Biochemist: The target is a YCII-related domain-containing protein from a Rhodospirillaceae bacterium.

Target sequence: MSAPSWREMIETASSKGMLAKQLFVVFTEPTGGLDKVQNSRAEHLKYQVEIEQKGIMFAAGPLADNSGESWGGDGMVIIRADSLEEATKIAEADPMHSSGARKFNIRPWLMNEGGFNLRVTFSDGKQRIE

Starting minibinder sequence: MVTTEELKAEFEEIAKGLGNRIALNRSVFEILIKDLERLYRKRDELEAAPDKDSPETKKAMAQVLKNIAAVLDAIQFIKDSVRKIRAEAAQ

In silico complex, binder last:
Amino acid sequence: MSAPSWREMIETASSKGMLAKQLFVVFTEPTGGLDKVQNSRAEHLKYQVEIEQKGIMFAAGPLADNSGESWGGDGMVIIRADSLEEATKIAEADPMHSSGARKFNIRPWLMNEGGFNLRVTFSDGKQRIE
Amino acid sequence: MVTTEELKAEFEEIAKGLGNRIALNRSVFEILIKDLERLYRKRDELEAAPDKDSPETKKAMAQVLKNIAAVLDAIQFIKDSVRKIRAEAAQ
Repeated sequence: MSAPSWREMIETASSKGMLAKQLFVVFTEPTGGLDKVQNSRAEHLKYQVEIEQKGIMFAAGPLADNSGESWGGDGMVIIRADSLEEATKIAEADPMHSSGARKFNIRPWLMNEGGFNLRVTFSDGKQRIE
Repeated sequence: MVTTEELKAEFEEIAKGLGNRIALNRSVFEILIKDLERLYRKRDELEAAPDKDSPETKKAMAQVLKNIAAVLDAIQFIKDSVRKIRAEAAQ
């Protein structure tokens, strides 16, 4: 019995009424080049703000080491894109990746289940994710 | 050349009243300011170096100046982003 195609996985999830939202997960880690990090940081930070504002970045943040007690520089960025090819170009365009200060791998992720609460208070217009 | 103190003062005026709406922009701005302070110190060190005219020191200075320009450009981008958020909040 062969493994289902990714297309089949998406179609099955959708037919069951699941969210079936395909996202692209970038796992990124430093290569050890401290000069490259410093030389690229300003442009990287600008890029990150830009893609968040454009709605390209679904979420991002550091990943702790497997112990859960420390951080070795690893991170995860989740990208909204129409294809793995498009998402890969977005990740490659990050100055930290294009400079070689960091390296990454990327793969599709099918977000089917989960949730969050959005609390909005009318009097002050504040929003909280809970 | 613009000082980090001038940049901080301008940012706080632009950011007044926006709170969590600009949390990322504020965090990025603070990192950029720390980078600029470090770069200004490095520039001053290279300018004062006995071998400032050597090829090695000139190359290092060129890189520092390039990095300063990139940081100032990123700071400008962050300020513009916050101004847009402020304008939208005023509607």

Structural biologist: Nothing here is measured in a lab; the structures and the effect of every substitution are computed predictions.

Biochemist: Is the binder predicted to bind the target better with L24I, D35E and S81D?

Structural biologist: No, far worse, and it has no reliable placement on the target. In the starting design, helix 2 sets L24 against target V49 and E52, while its D35 forms a salt bridge with target R41. On helix 3, S81 hydrogen-bonds to target Q53. The substitutions alter branching, reach and charge at once, so I can't single out a cause.

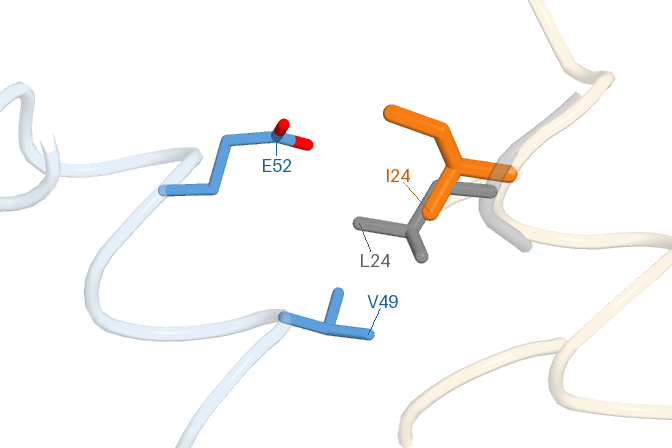
L24I near target V49 and E52, overlaid on the earlier pose, with the old side chain gray, the new one orange and target residues blue. Each close-up shows one of several predicted models, with close polar atoms joined by dashes; some don't hold up in repeat predictions, and the text doesn't count them.

Biochemist: Do L32M and D73E reduce the binder's predicted affinity?

Structural biologist: Yes, sharply, leaving no dependable pose. Binder L32 rests on target A42 and L45, and binder D73 pairs with target K46. Methionine stays hydrophobic and glutamate stays negative, but both are longer and more flexible, so exact fit may matter here.

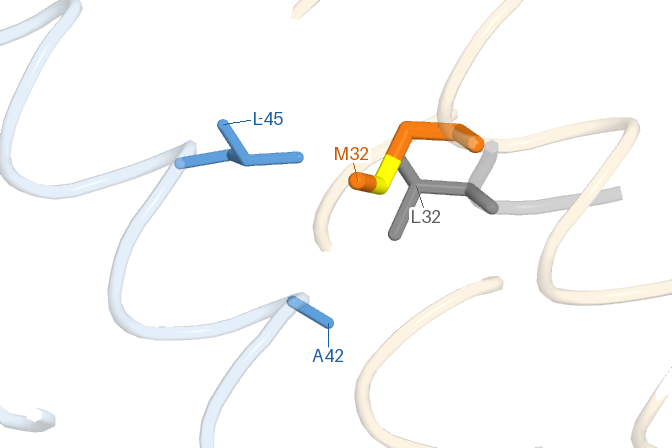
L32M beside target A42 and L45.

Biochemist: Is the I14L, D44E, K59A variant a stronger binder in the model?

Structural biologist: Yes, stronger, and it becomes the parent sequence, the best design so far and the base for further substitutions. These positions lie on binder helices 1, 2 and 3, respectively, and none touches the target consistently before or after. Contacts don't explain the gain, though all three new residues favor helices and might steady the fold.

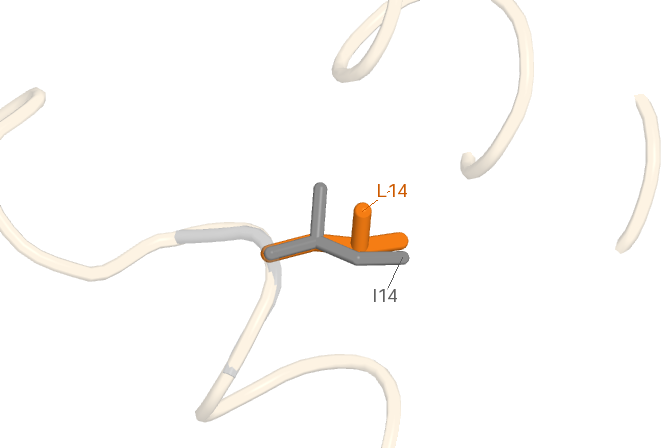
I14L, with no target residue close enough to draw.

Biochemist: For predicted binding, is the I31K, D73N variant an upgrade or a downgrade?

Structural biologist: A large downgrade, with no trustworthy pose. Binder I31, on helix 2, leans on target L45, a hydrophobic neighbor poorly suited to lysine's charge. Asparagine at binder position 73 cannot keep the salt bridge to target K46. Either could be costly.

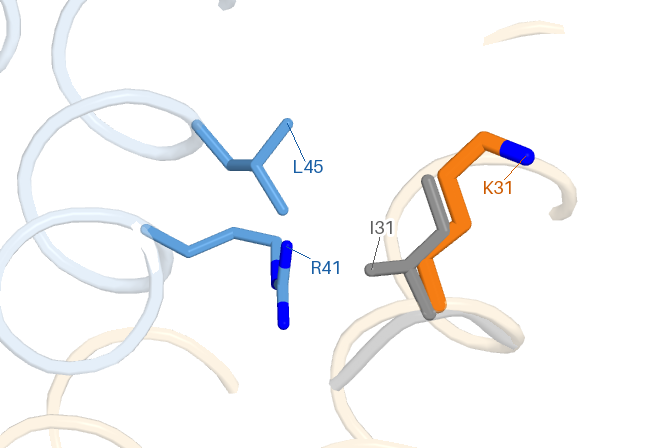
I31K near target R41 and L45, overlaid on the earlier pose.

Biochemist: R38N, N67Y and A70W: keep or toss, going by predicted binding?

Structural biologist: Toss; it worsens greatly, and the placement becomes uncertain. Binder R38, on helix 2, touches target Q38 and sits near the like charge of target R41. On helix 3, N67 hydrogen-bonds to target N39, and A70 just grazes target A42. Removing a repulsion sounds helpful, but the two added aromatic side chains may crowd the interface.

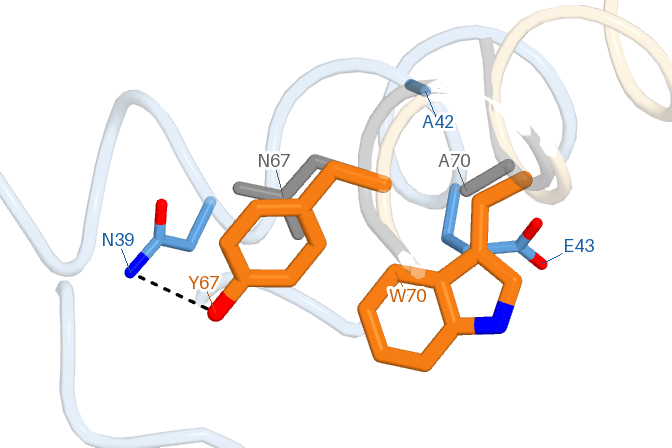
N67Y and A70W beside target N39, A42 and E43.

Biochemist: Should we expect better binding with L32M, Q63L and A74K?

Structural biologist: No, much worse, without a settled pose. Besides changing L32, this removes the polar group of binder Q63, which lies against target N39 from helix 3. Further along that helix, A74 meets target A42. Two facing alanines suggest a close approach, with little room for lysine.

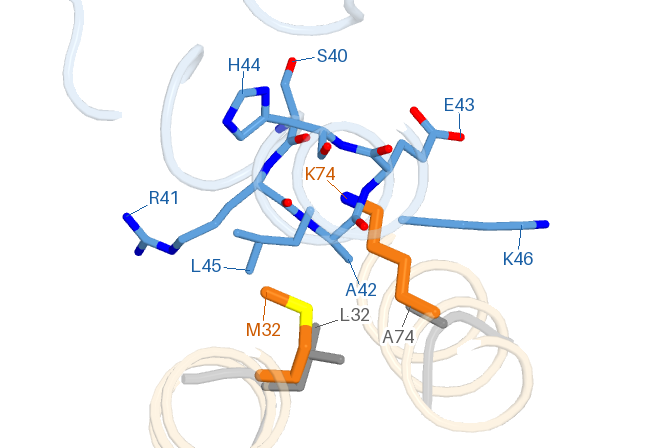
L32M and A74K near target R41, A42, L45 and K46, overlaid on the earlier pose.

Biochemist: Do L24Y, Q63L and A74P lower the computed affinity?

Structural biologist: Yes, greatly, and the model can't place the binder reliably. The parent sequence's contacts with target V49, E52, N39 and A42 all depend partly on these positions. Proline is a natural suspect, since it lacks the backbone NH that helix 3 needs for hydrogen bonding, but it isn't tested alone.

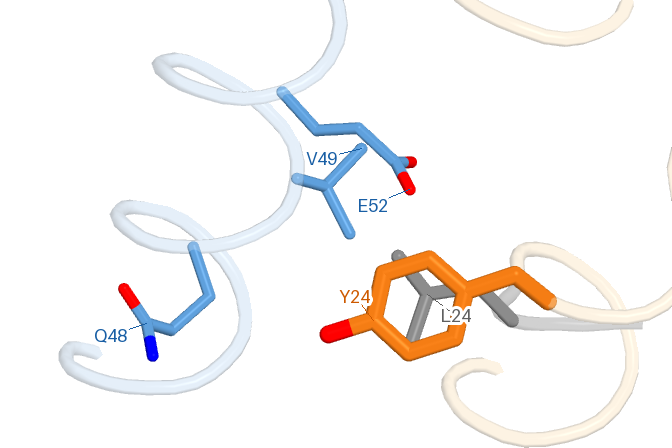
L24Y beside target Q48, V49 and E52.

Biochemist: Is the L24K, L32M variant predicted to be a stronger binder?

Structural biologist: No, it's weaker, though it still has a defined pose. Binder K24 keeps contact with target V49 and gains a salt bridge to target E52. Binder M32 still touches target L45 but loses A42. The new ion pair may be too exposed to water to make up for poorer packing.

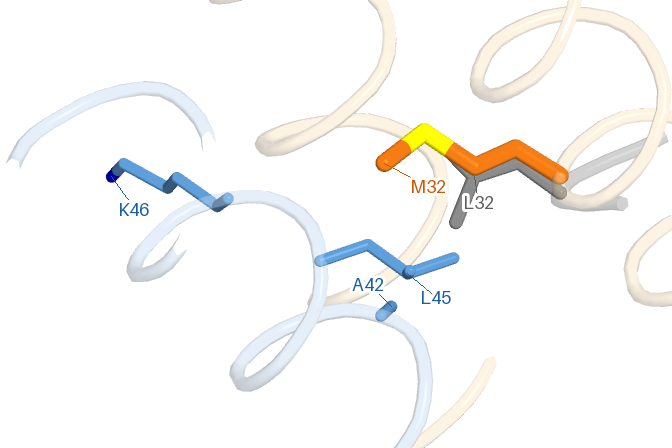
L32M beside target A42, L45 and K46.

Biochemist: Does the model make L24F, D35N and S81A an upgrade or a downgrade for binding?

Structural biologist: A severe downgrade, with no credible pose. Phenylalanine puts a ring where binder L24 meets target V49 and E52. D35N removes the charge that pairs with target R41, and S81A removes the hydroxyl that bonds to target Q53. Losing both polar links could explain it.

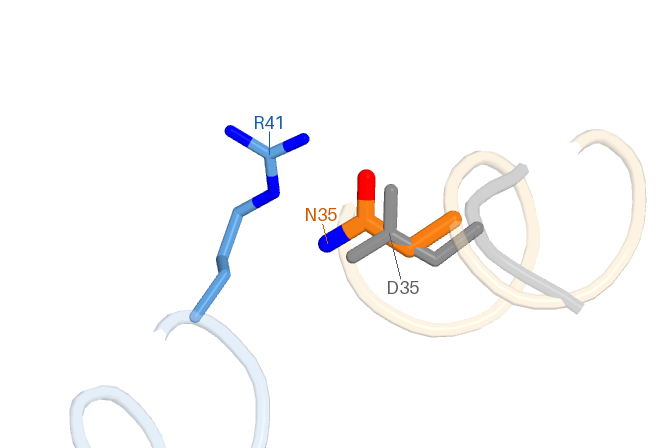
D35N near target R41, overlaid on the earlier pose.

Biochemist: R38T, F77L and I78E: keep or toss, on expected binding?

Structural biologist: Toss; it falls steeply, and the pose is unresolved. On binder helix 3, F77 spans target K46, V49 and E50, while I78 also contacts V49. Leucine offers less surface, and glutamate brings charge to a hydrophobic spot. That could swamp any relief from removing binder R38's charge near target R41.

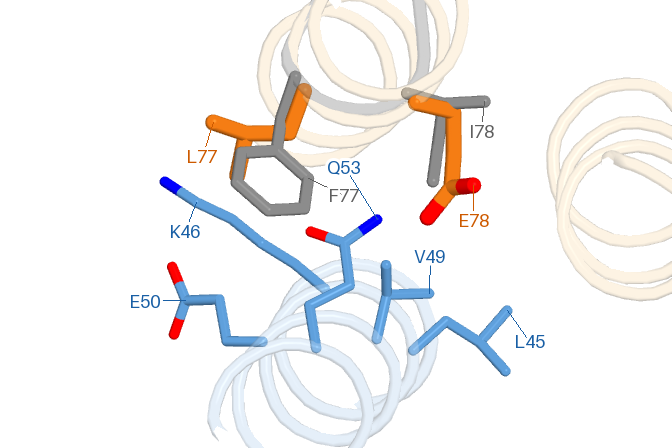
F77L and I78E near target L45, K46, V49, E50 and Q53, overlaid on the earlier pose.

Biochemist: Does the binder bind better in the prediction with L24I, D35A and Q63F?

Structural biologist: No, far worse, again with no reliable pose. Alanine abolishes binder D35's salt bridge with target R41, isoleucine reshapes the contact with target V49 and E52, and phenylalanine puts a nonpolar ring by target N39. Their shares can't be separated.

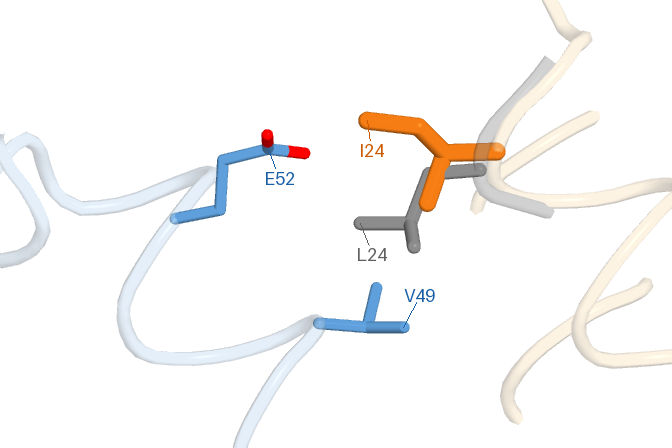
L24I near target V49 and E52, overlaid on the earlier pose.

Biochemist: Do E12A and L24Y reduce the modelled affinity?

Structural biologist: No, they raise it, and both enter the parent sequence. Binder position 12, on helix 1, makes no lasting target contact either way. Y24 touches target V49 and E52, as leucine did, and its ring and hydroxyl may suit that mix of nonpolar and charged surface. I can't credit tyrosine alone, but its earlier poor showing now points toward Q63L or A74P.

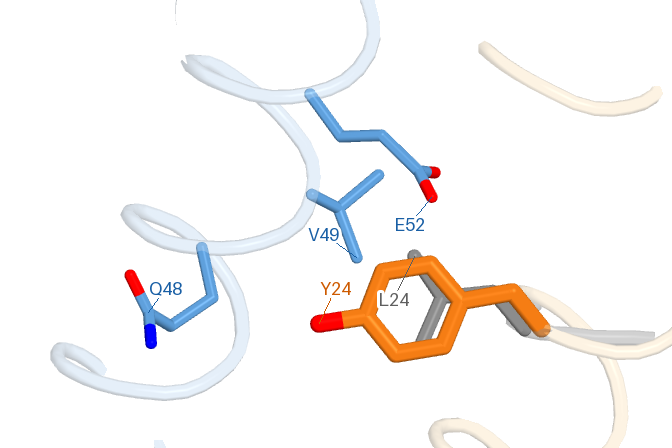
L24Y beside target Q48, V49 and E52.

Biochemist: Is the V28W, R38K, D73Y variant expected to bind more strongly?

Structural biologist: No, far more weakly, with no clear placement. Binder V28, on helix 2, fits against target L45 and V49, where tryptophan may be too large. R38K retains the positive charge near target R41, and D73Y gives up the salt bridge to target K46.

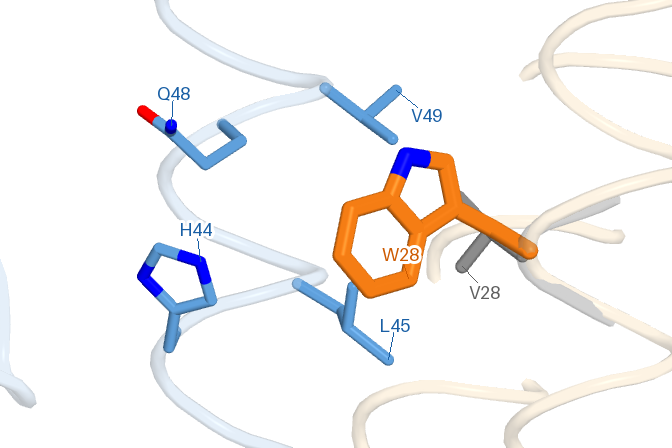
V28W near target H44, L45, Q48 and V49, overlaid on the earlier pose.

Biochemist: For computed binding, are D35Y, R38Q and N67H an upgrade or a downgrade?

Structural biologist: A big downgrade, and the pose is undetermined. R38Q removes a like charge near target R41, but D35Y also removes that arginine's acidic partner. Histidine can hydrogen-bond, yet it may not reproduce binder N67's geometry with target N39.

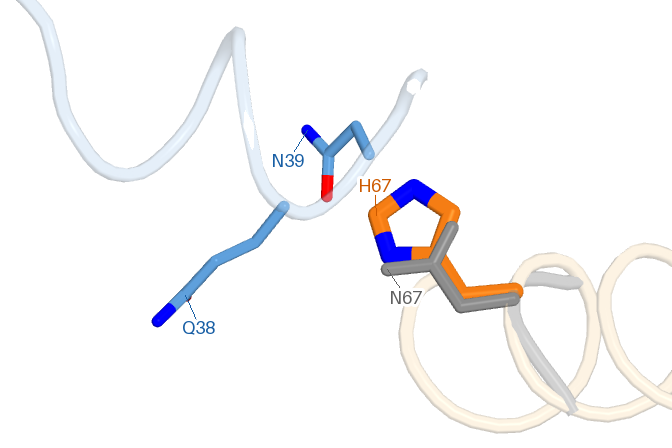
N67H near target Q38 and N39, overlaid on the earlier pose.

Biochemist: Y24K, I31L and Q63M: keep or toss, by the binding prediction?

Structural biologist: Toss; it worsens greatly, although the binder still has a defined pose. Binder K24 forms a salt bridge with target E52 but loses tyrosine's contact with V49. Binder L31 keeps target L45 and adds R41, while binder M63 still touches target N39. Both K24 variants gain that salt bridge yet fare worse, so a new ion pair guarantees nothing.

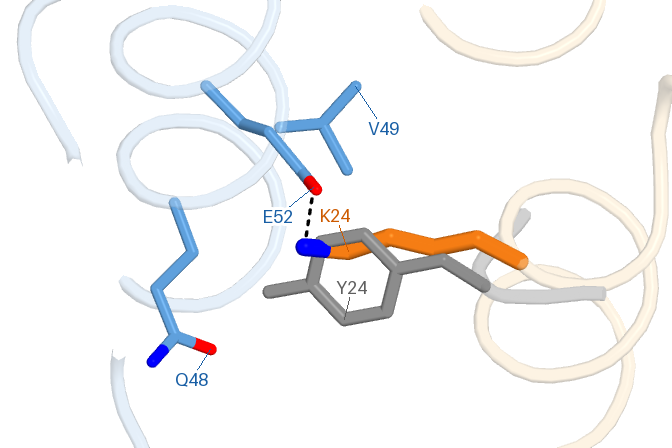
Y24K beside target Q48, V49 and E52.

Biochemist: Is binding predicted to improve with Y24W, D35E and S81H?

Structural biologist: No, it's much worse, with no convincing pose. All three enlarge binder side chains: position 24 against target V49 and E52, position 35 opposite target R41, and position 81 beside target Q53. Glutamate keeps the charge and histidine remains polar, so size or geometry may be the problem.

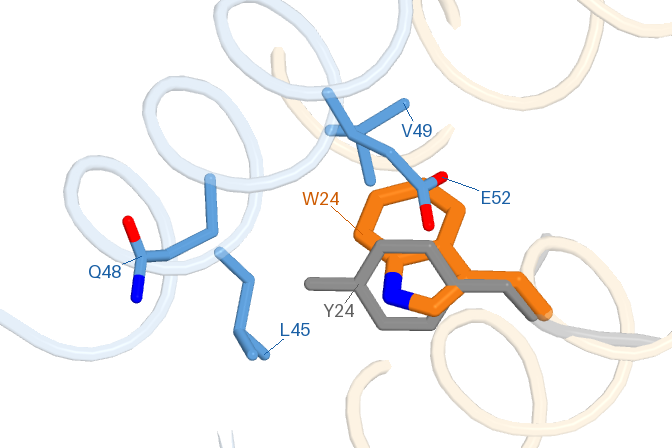
Y24W near target L45, Q48, V49 and E52, overlaid on the earlier pose.

Biochemist: Do N25K, R38S and R86A cut the expected affinity?

Structural biologist: No, they raise it, and all three join the parent sequence. On binder helix 2, N25 only brushes target V49 and Q53, whereas K25 lies against both and hydrogen-bonds to Q53. Binder S38 makes no consistent contact, giving up target Q38 but removing the like charge near target R41. Position 86, on helix 3, has no regular contact before or after.

Meanwhile, binder Y24 loses target E52, and binder V28 loses target V49. Lysine's reach and reduced repulsion plausibly outweigh those losses, though neither is isolated.

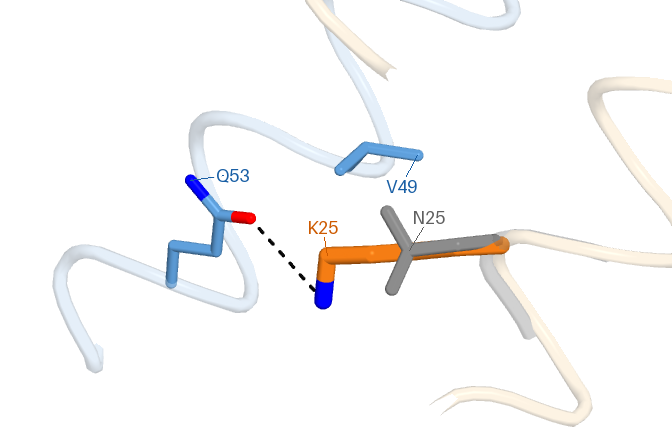
N25K beside target V49 and Q53.

Biochemist: Does the A70K, A74Y, F77H variant come out as a stronger binder in the model?

Structural biologist: No, a far weaker one, lacking a reliable pose. Binder A70 skims target A42 and E43, and binder A74 sits against A42, so lysine and tyrosine may push the helices apart. Histidine is also smaller and more polar than binder F77, which covers target K46, V49 and E50.

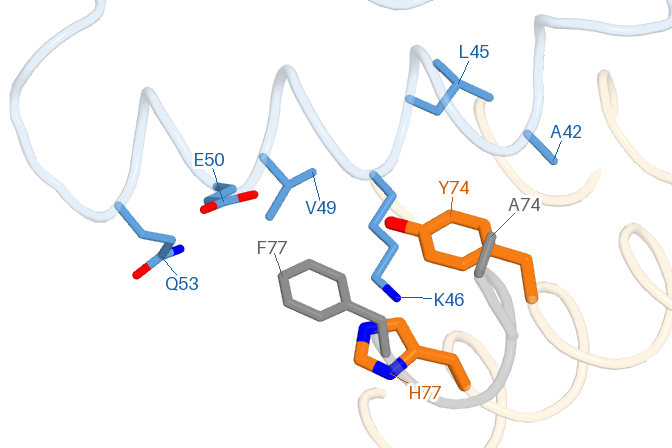
A74Y and F77H beside target A42, L45, K46, V49, E50 and Q53.

Biochemist: Which design is best overall?

Structural biologist: The one carrying E12A, I14L, L24Y, N25K, R38S, D44E, K59A and R86A. It is predicted to bind far better than the starting design, and its interface is modelled with confidence.

Final sequence: MVTTEELKAEFAELAKGLGNRIAYKRSVFEILIKDLESLYRKREELEAAPDKDSPETKAAMAQVLKNIAAVLDAIQFIKDSVRKIAAEAAQ

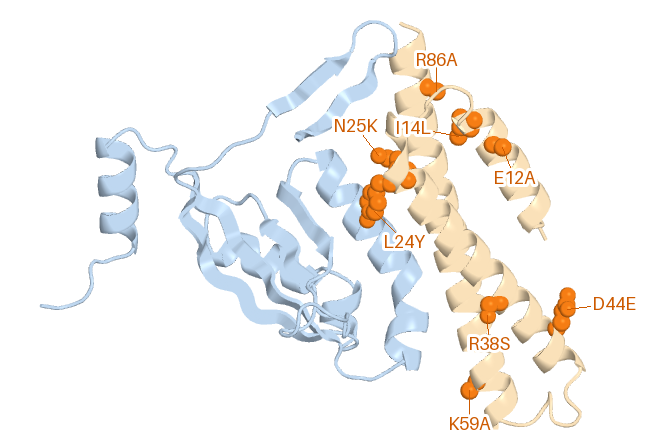
The final complex, with the target pale blue, the binder pale orange and side chains that differ from the start as orange spheres.

Biochemist: What does this target want from a binder?

Structural biologist: The predictions favor binder helices 2 and 3 fitting closely over the target's helical patch at A42, L45 and V49. Binder V28, I31 and L32 supply aliphatic packing against target L45, while L32, V71 and the small A74 meet target A42. Binder Y24, F77 and I78 gather around target V49, with F77's ring also covering K46 and E50.

Around that core, they favor short acids, binder D35 and D73, opposite target R41 and K46. Binder amides Q63 and N67 suit target N39, and the long K25 and small S81 both hydrogen-bond to target Q53. A small neutral residue at binder position 38 avoids a like charge beside target R41.

They disfavor variants with bulk at binder positions 28, 70 and 74, charge at 31 or 78, lysine at 24, methionine at 32, proline within helix 3, or changes to either acid. Since every variant combines substitutions, those individual preferences remain inferences. Each predicted gain leaves the central hydrophobic residues and both acids in place, changing only the rim or positions away from the target.